Interviewer: The target is a response regulator receiver protein from Desulfovibrionaceae.

Target sequence: MHILTVTSRPAAFTEFLAALAEDGVETALAQTAGAALDRVKNEPPTLVLVDQGLADAEAFGLVARLMRTNAAVHTAVVSDLSPEDFHEAGEGLGILAAIPPHPSATDARALLGTLRLLGC

Starting minibinder sequence: VSYTPEERESLEELLREAERLRRRGAPRPALRLYAARLRDFLPSEPDPDDREHIRRAIDQLERR

A model of the two together, with the target as the first chain:
Amino acid sequence: MHILTVTSRPAAFTEFLAALAEDGVETALAQTAGAALDRVKNEPPTLVLVDQGLADAEAFGLVARLMRTNAAVHTAVVSDLSPEDFHEAGEGLGILAAIPPHPSATDARALLGTLRLLGC
Amino acid sequence: VSYTPEERESLEELLREAERLRRRGAPRPALRLYAARLRDFLPSEPDPDDREHIRRAIDQLERR
């Protein structure tokens, strides 16, 4: 299982990524949307986690672009939107989950539980 | 308003993976994620036979 995290603030994900690694998940980091798209083309991950605040794309815009690149790859979006606003913003994109902006080890384990339910 | 070659490959990968998961009996919430992604492709497909293929795949994912 491979998870690519796309963020310009990797320190916010230290606990989250450590928890993924403890469960044997291979983790990688991209700091821009362009780097993430190149990575997906060359080494498609199981899931791409998309943070807010990227210099070269809006988060939901990157999810749409990822879907045009490889729609079988799962996505999750870091967001503090209400569930209703998140559902509206992500409508049609088939996003797996919303992740809070300072994700914990518990958030990492919940994401893995969801991925394992999908057969990953 | 038609797919680039990259978008065509993405759709084909999605159809393949969706069918694999359906045959394995993946949970309905999982299948509905793939159906949502297929719906996003549907307006851009110009070929009526390919549109019907996509629609049929969506129906299978969303029903049983």

Designer: All structures and binding effects here are model predictions, so experiments might show something different.

Interviewer: What does S10V+A30Y do to the binder?

Designer: The modelled interface deteriorates sharply, and no reliable bound arrangement emerges. In the parent sequence, S10 in the first helix hydrogen-bonds to the backbone of target M67, N70 and A71, while A30 in the second helix rests against target L118. Valine has no hydroxyl for such bonds, and tyrosine is far larger than alanine. Either change could be responsible.

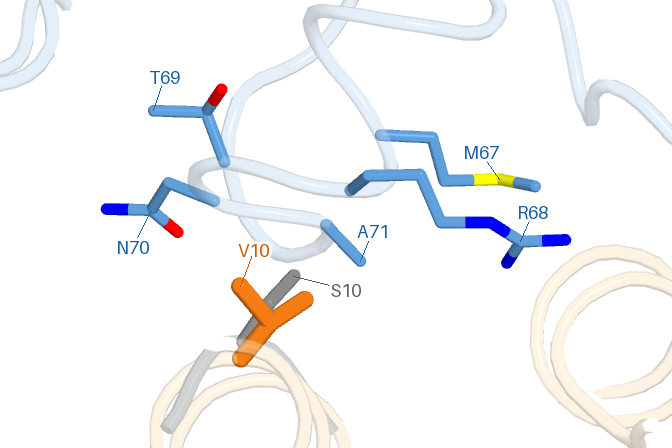
S10V laid onto the parent's pose beside target M67, R68, T69, N70 and A71, with the old side chain gray, the new one orange and target residues blue. Here and below, any dashes link polar atoms that lie close in one sampled model; the text counts only contacts that most of the models share.

Interviewer: What about R37Y?

Designer: It is predicted to bind far worse, with no trustworthy pose. Binder R37, in the second helix, lies against target M67 and hydrogen-bonds to H74 and the backbone of A71 and G94. Arginine offers several hydrogen-bond donors on a long, flexible arm, which a rigid ring with one hydroxyl probably cannot replace.

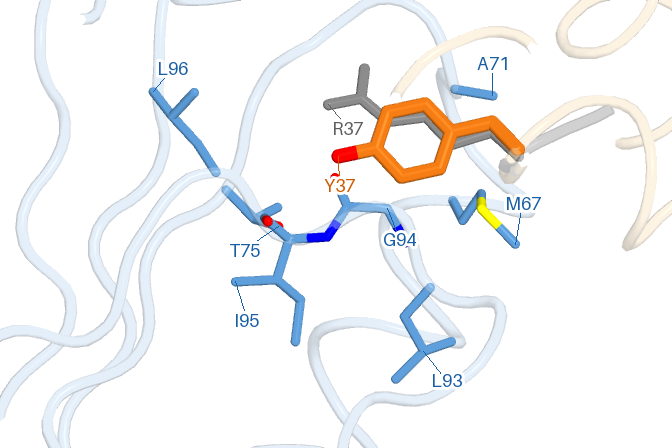
R37Y superimposed on the parent's pose near target M67, A71 and G94.

Interviewer: How does L14V fare?

Designer: It is expected to reduce affinity greatly, and the binder's placement becomes uncertain. L14, in its first helix, meets target A71. Valine is also hydrophobic, but it is shorter and less suited to a helix, so it may fail to reach that small side chain or may loosen the binder's fold.

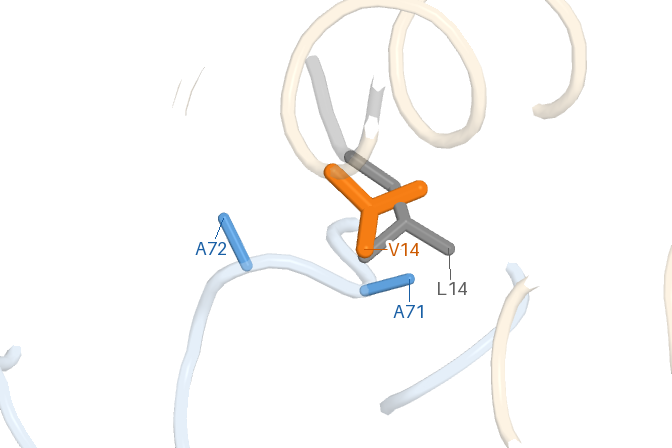
L14V shown with target A71 and A72.

Interviewer: And A36G+R37Y?

Designer: The pair is computed to be highly unfavorable, leaving no credible complex. Binder A36 only grazes target G92 and G94, and glycine could weaken the helix there. But R37Y is just as clearly damaging alone, so this says little about position 36.

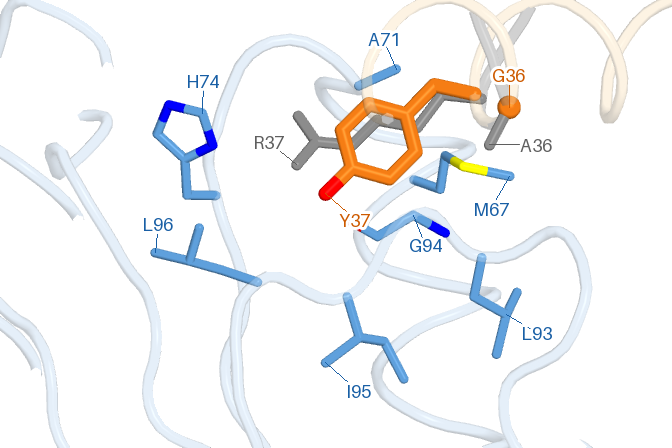
A36G+R37Y overlaid on the parent's pose near target A71, H74 and G94.

Interviewer: What happens with E6R+S10L?

Designer: This variant is predicted to bind much worse, without a dependable pose. Binder E6, in the first helix, forms salt bridges with target K41 and R65, so arginine would put a positive charge beside other positive charges. Leucine also removes the hydroxyl of binder S10. Both are plausible causes, and the pair does not separate them.

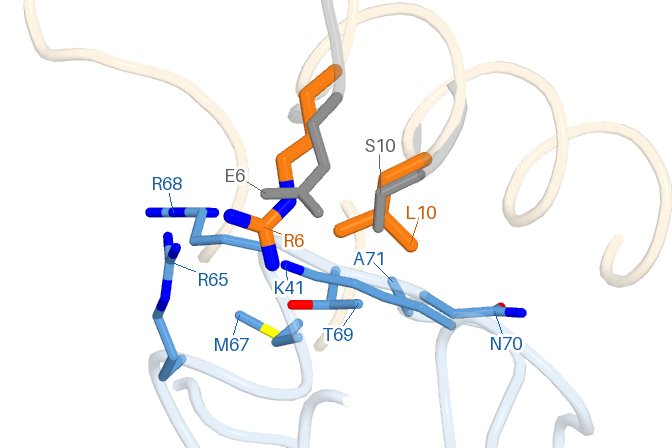
E6R+S10L placed on the parent's pose beside target K41, R65, M67, N70 and A71.

Interviewer: What is the effect of F41W?

Designer: It is predicted to be severely damaging, and the docking is unresolved. Binder F41, in the second helix, sits against target R68 and A71. Tryptophan keeps the aromatic character, but its larger ring system, with a polar NH, may not fit where a plain phenyl ring does.

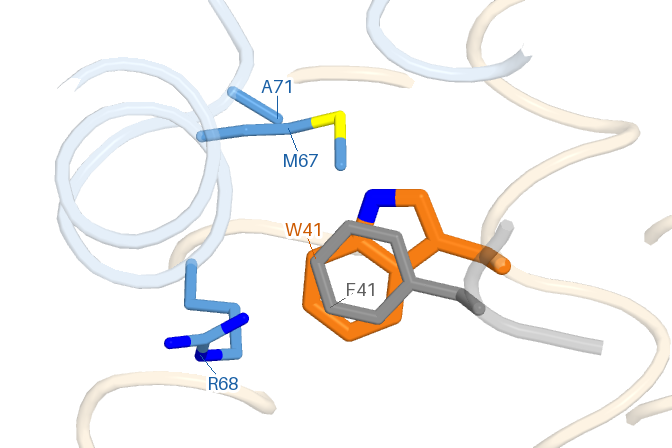
F41W shown with target M67, R68 and A71.

Interviewer: How about L33I+R37Y?

Designer: The modelled interface deteriorates badly, with no convincing placement. Binder L33, in the second helix, makes nonpolar contact with target G94, L96 and L118. Isoleucine branches closer to the backbone and could alter that fit, though losing binder R37 is enough to account for the result.

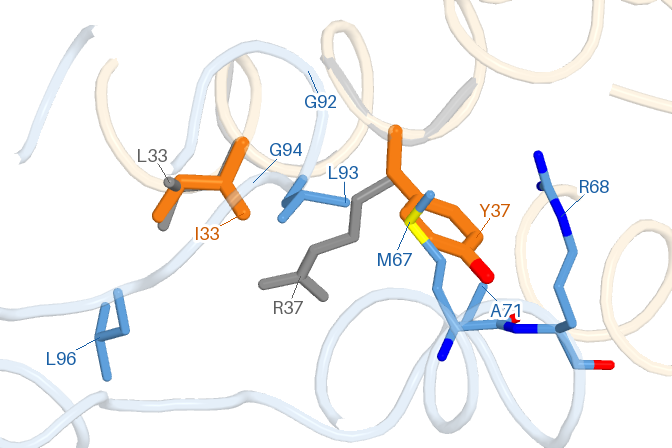
L33I+R37Y laid onto the parent's pose near target M67, A71, G94 and L96.

Interviewer: What comes of L14Y+L33M?

Designer: A large drop in affinity is expected, and no clear binding mode remains. Tyrosine brings a bulky ring to where binder L14 meets target A71. Methionine puts a more flexible chain where binder L33 meets target L96 and L118. Either might disturb the packing.

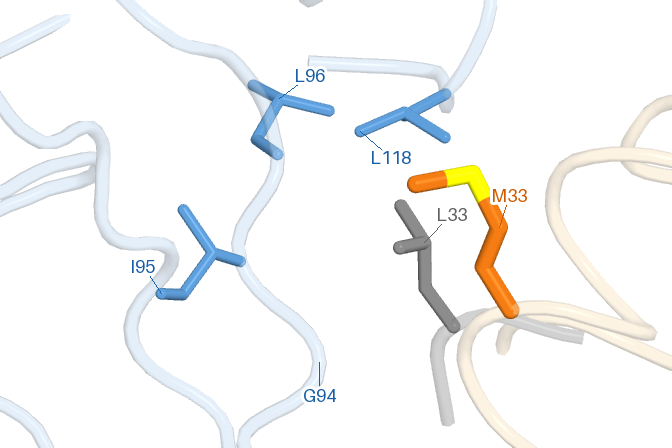
L33M superimposed on the parent's pose beside target G94, I95, L96 and L118.

Interviewer: And E17K?

Designer: It is computed to be strongly unfavorable, and the pose cannot be trusted. Binder E17, in the first helix, rests on target A72 without forming a salt bridge to the target, so its contacts do not explain the result. Lysine's positive charge may be unwelcome in a binder already rich in arginine.

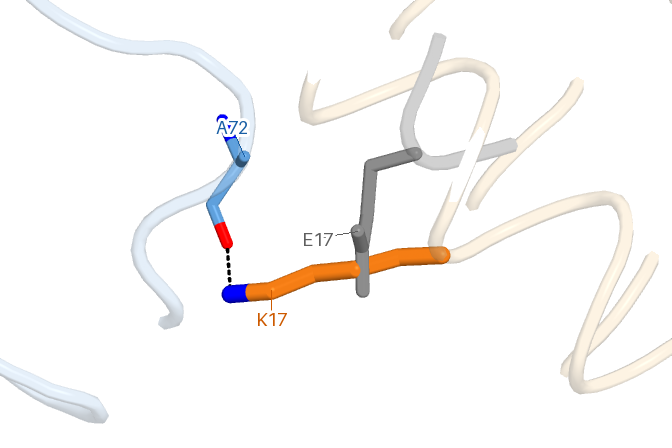
E17K shown with target A72.

Interviewer: What does E13D+F41H do?

Designer: The binder is predicted to bind far worse and finds no well-defined position. Its E13, in the first helix, only brushes target N70 and A72, and aspartate shortens that side chain. Histidine replaces binder F41 with a smaller, more polar ring that may cover target R68 and A71 poorly. That fits the idea that phenylalanine suits this spot, although the change is not isolated.

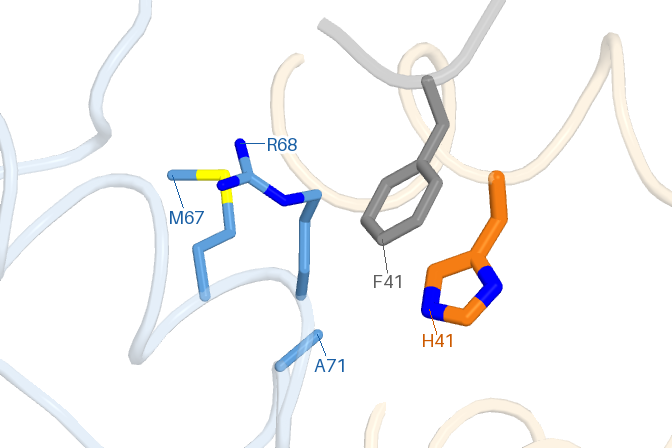
F41H shown with target M67, R68 and A71.

Interviewer: What about P43R?

Designer: The modelled interface improves greatly, and this variant becomes the parent sequence. Neither proline nor arginine at this position in the binder's second helix keeps steady contact with the target. Elsewhere, binder E13 now settles against target N70, which hardly explains so large a gain. Proline lacks the backbone NH used in helical hydrogen bonding, so replacing it may steady the helix that carries R37 and F41.

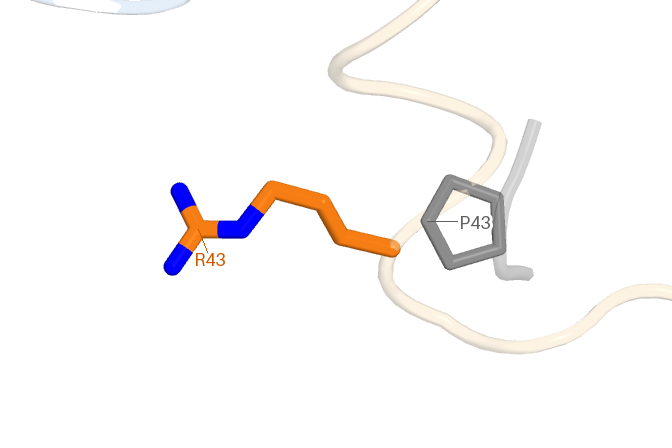
P43R, with no target residue close enough to be drawn.

Interviewer: With P43R in place, how does R37Y fare?

Designer: It is predicted to be very damaging here too, with no reliable complex. Whatever R43 contributes, it does not appear to make up for the hydrogen bonds from binder R37 to target A71, H74 and G94.

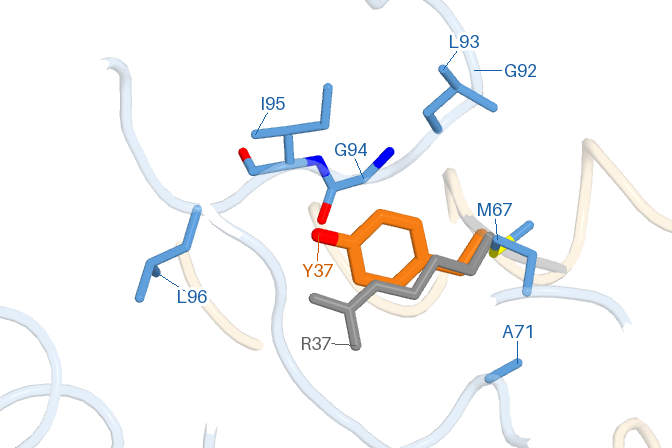
R37Y overlaid on the parent's pose near target M67, A71, G92 and G94.

Interviewer: And E6W?

Designer: It is expected to reduce affinity sharply, leaving the binding mode in doubt. In the current parent sequence, binder E6 forms a salt bridge with target K41 and touches target T69. Tryptophan is bulky and uncharged. Since this change comes alone, it suggests more directly that an acidic side chain suits the position.

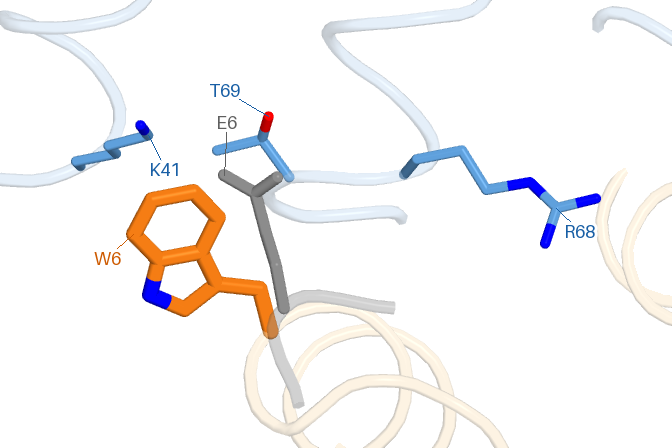
E6W shown with target K41, R68 and T69.

Interviewer: What happens with E13D+A30Y?

Designer: The pair is computed to be unfavorable, although the binder keeps a defined pose. Binder D13 touches target N70 as E13 does. Where binder A30 meets only target L118, Y30 also reaches L96, T114 and L117. Binder L21 gains contact with target L118, but binder S10 loses contact with target T69. More contact is therefore not necessarily better. The ring may nudge the binder out of position, or aspartate, a poorer helix former, may weaken the first helix.

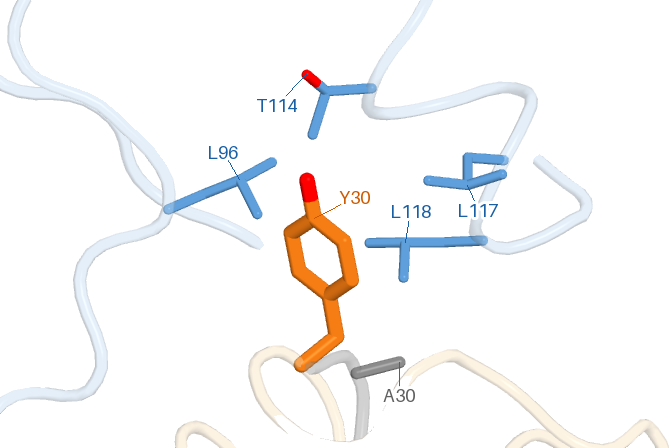
A30Y shown with target L96, T114, L117 and L118.

Interviewer: How about E17A+R37Y?

Designer: The modelled interface deteriorates severely, and no plausible docking stands out. Alanine trims the side chain that binder E17 lays on target A72. Any effect of that is hidden by R37Y, which probably breaks the hydrogen bonds to the target's loops.

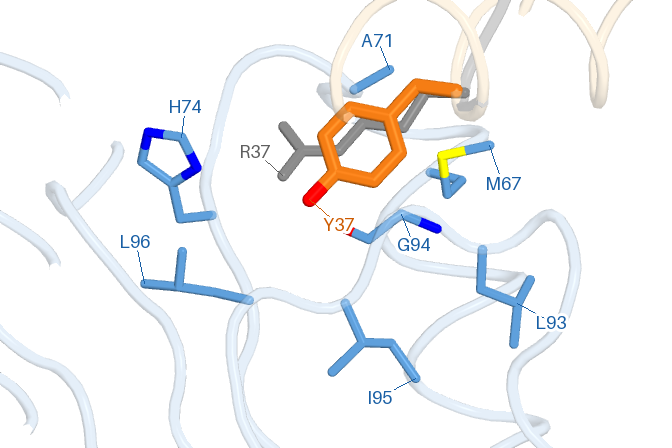
R37Y placed on the parent's pose near target M67, A71, H74 and G94.

Interviewer: What does R37Y+E52A give?

Designer: It is predicted to bind much worse, again without a secure placement. Binder E52 lies in the third helix and has no lasting contact with the target. Removing its charge does not rescue the variant, and the loss of binder R37 remains the likely cause.

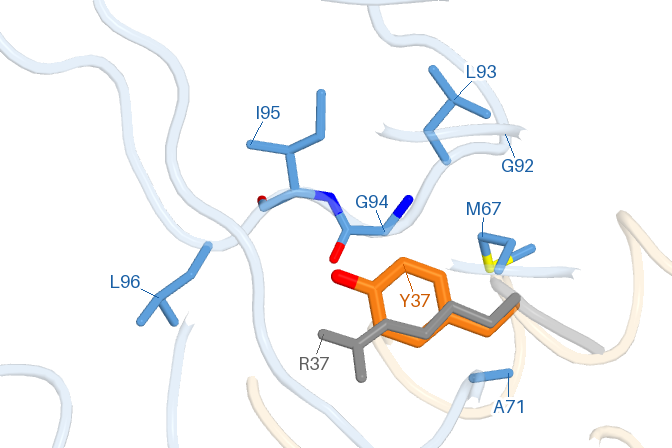
R37Y laid onto the parent's pose beside target M67, A71, G94 and L96.

Interviewer: And E6M+L33F?

Designer: These changes are computed to be very unfavorable, with the bound arrangement unsettled. Methionine cannot form the salt bridge that binder E6 makes with target K41, so it lacks the negative charge just as arginine and tryptophan do. Phenylalanine in place of binder L33 might also crowd target G94 and L96. Their separate effects are unknown.

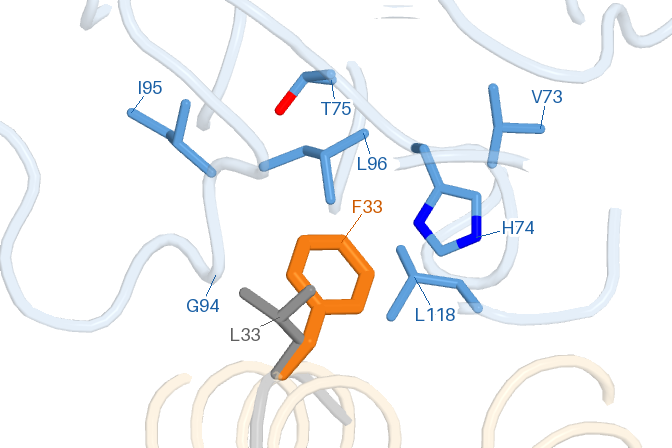
L33F superimposed on the parent's pose near target H74, G94, L96 and L118.

Interviewer: What is the effect of E13A+E17A?

Designer: The pair is expected to enhance affinity, and it joins P43R in the parent sequence. Binder E13 and E17 lie against target N70 and A72 respectively, whereas the alanines only skim this loop. Binder R37 also loses its packing against target G94, while keeping the hydrogen bond, and binder D40 loses contact with target M67.

Added contact is evidently not the explanation. Alanine favors helices, and it may spare the cost of partly burying charges beside an uncharged loop. That would fit the poor results with lysine at 17 and aspartate at 13, but neither alanine can be credited alone.

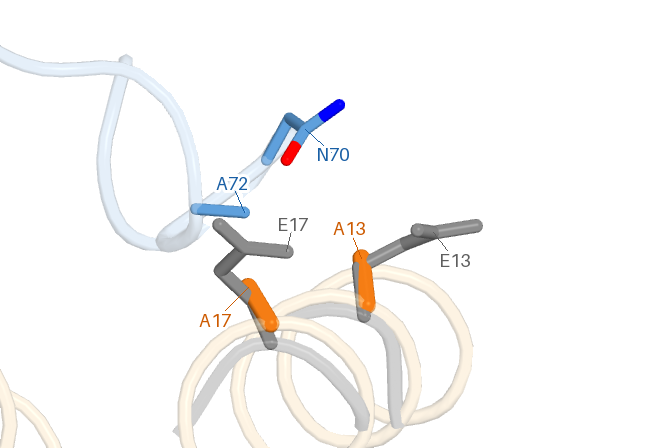
E13A+E17A shown with target N70 and A72.

Interviewer: On that parent sequence, what does R37Y+S44L do?

Designer: It is predicted to be heavily damaging, with no believable pose. Binder S44, in the second helix, makes no consistent contact with the target, so leucine there has no obvious partner. Binder R37 still hydrogen-bonds to target A71, H74 and G94 in the parent sequence, and losing those bonds is the simplest explanation.

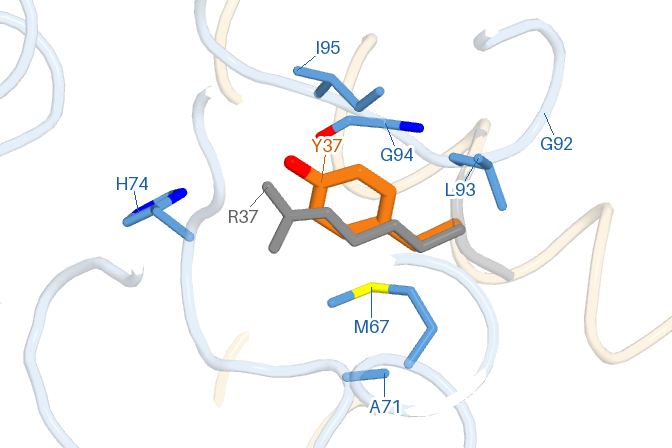
R37Y overlaid on the parent's pose near target M67, A71, H74 and G94.

Interviewer: Which design is best overall?

Designer: The one carrying E13A+E17A+P43R. It is predicted to bind far better than the starting design, and its interface is modelled with confidence.

Final sequence: VSYTPEERESLEALLRAAERLRRRGAPRPALRLYAARLRDFLRSEPDPDDREHIRRAIDQLERR

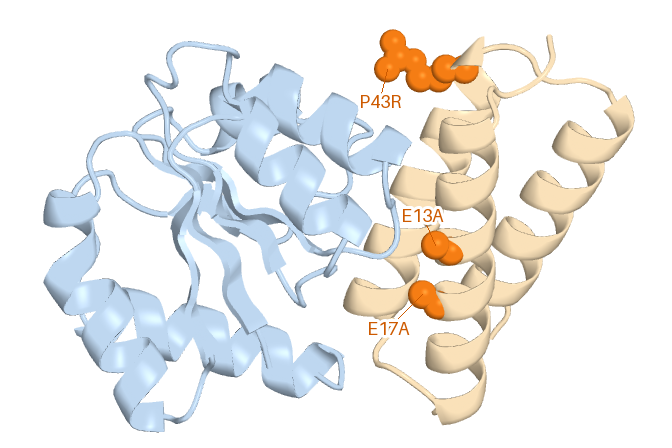
The whole final complex, with the target pale blue, the binder pale orange and the side chains that differ from the start as orange spheres.

Interviewer: What does this target want from a binder?

Designer: The predictions favor precise polar contacts around the target's stretch from M67 to H74 and its G94 loop. The clearest case is arginine at binder position 37, which hydrogen-bonds to target H74 and the backbone of A71 and G94. Binder position 6 appears to need an acid facing target K41. Serine at binder position 10 bonds to the backbone of target M67, N70 and A71, though it is only ever replaced alongside another change. Binder D40 pairs with target R68, but no variant tests it.

Around these, the predictions favor closely fitted nonpolar side chains. Binder L14 and F41 cover target A71, with F41 also against R68. On weaker evidence, they favor keeping binder L33 against target G94 and L96, and binder A30 against target L118. They also favor alanines together at binder positions 13 and 17, and arginine over proline at 43, away from the target.

The changes to avoid in the binder, by these predictions, are tyrosine at 37, loss of the acid at 6, lysine at 17, and resizing L14 or F41, where even a chemically similar replacement is computed to be very unfavorable.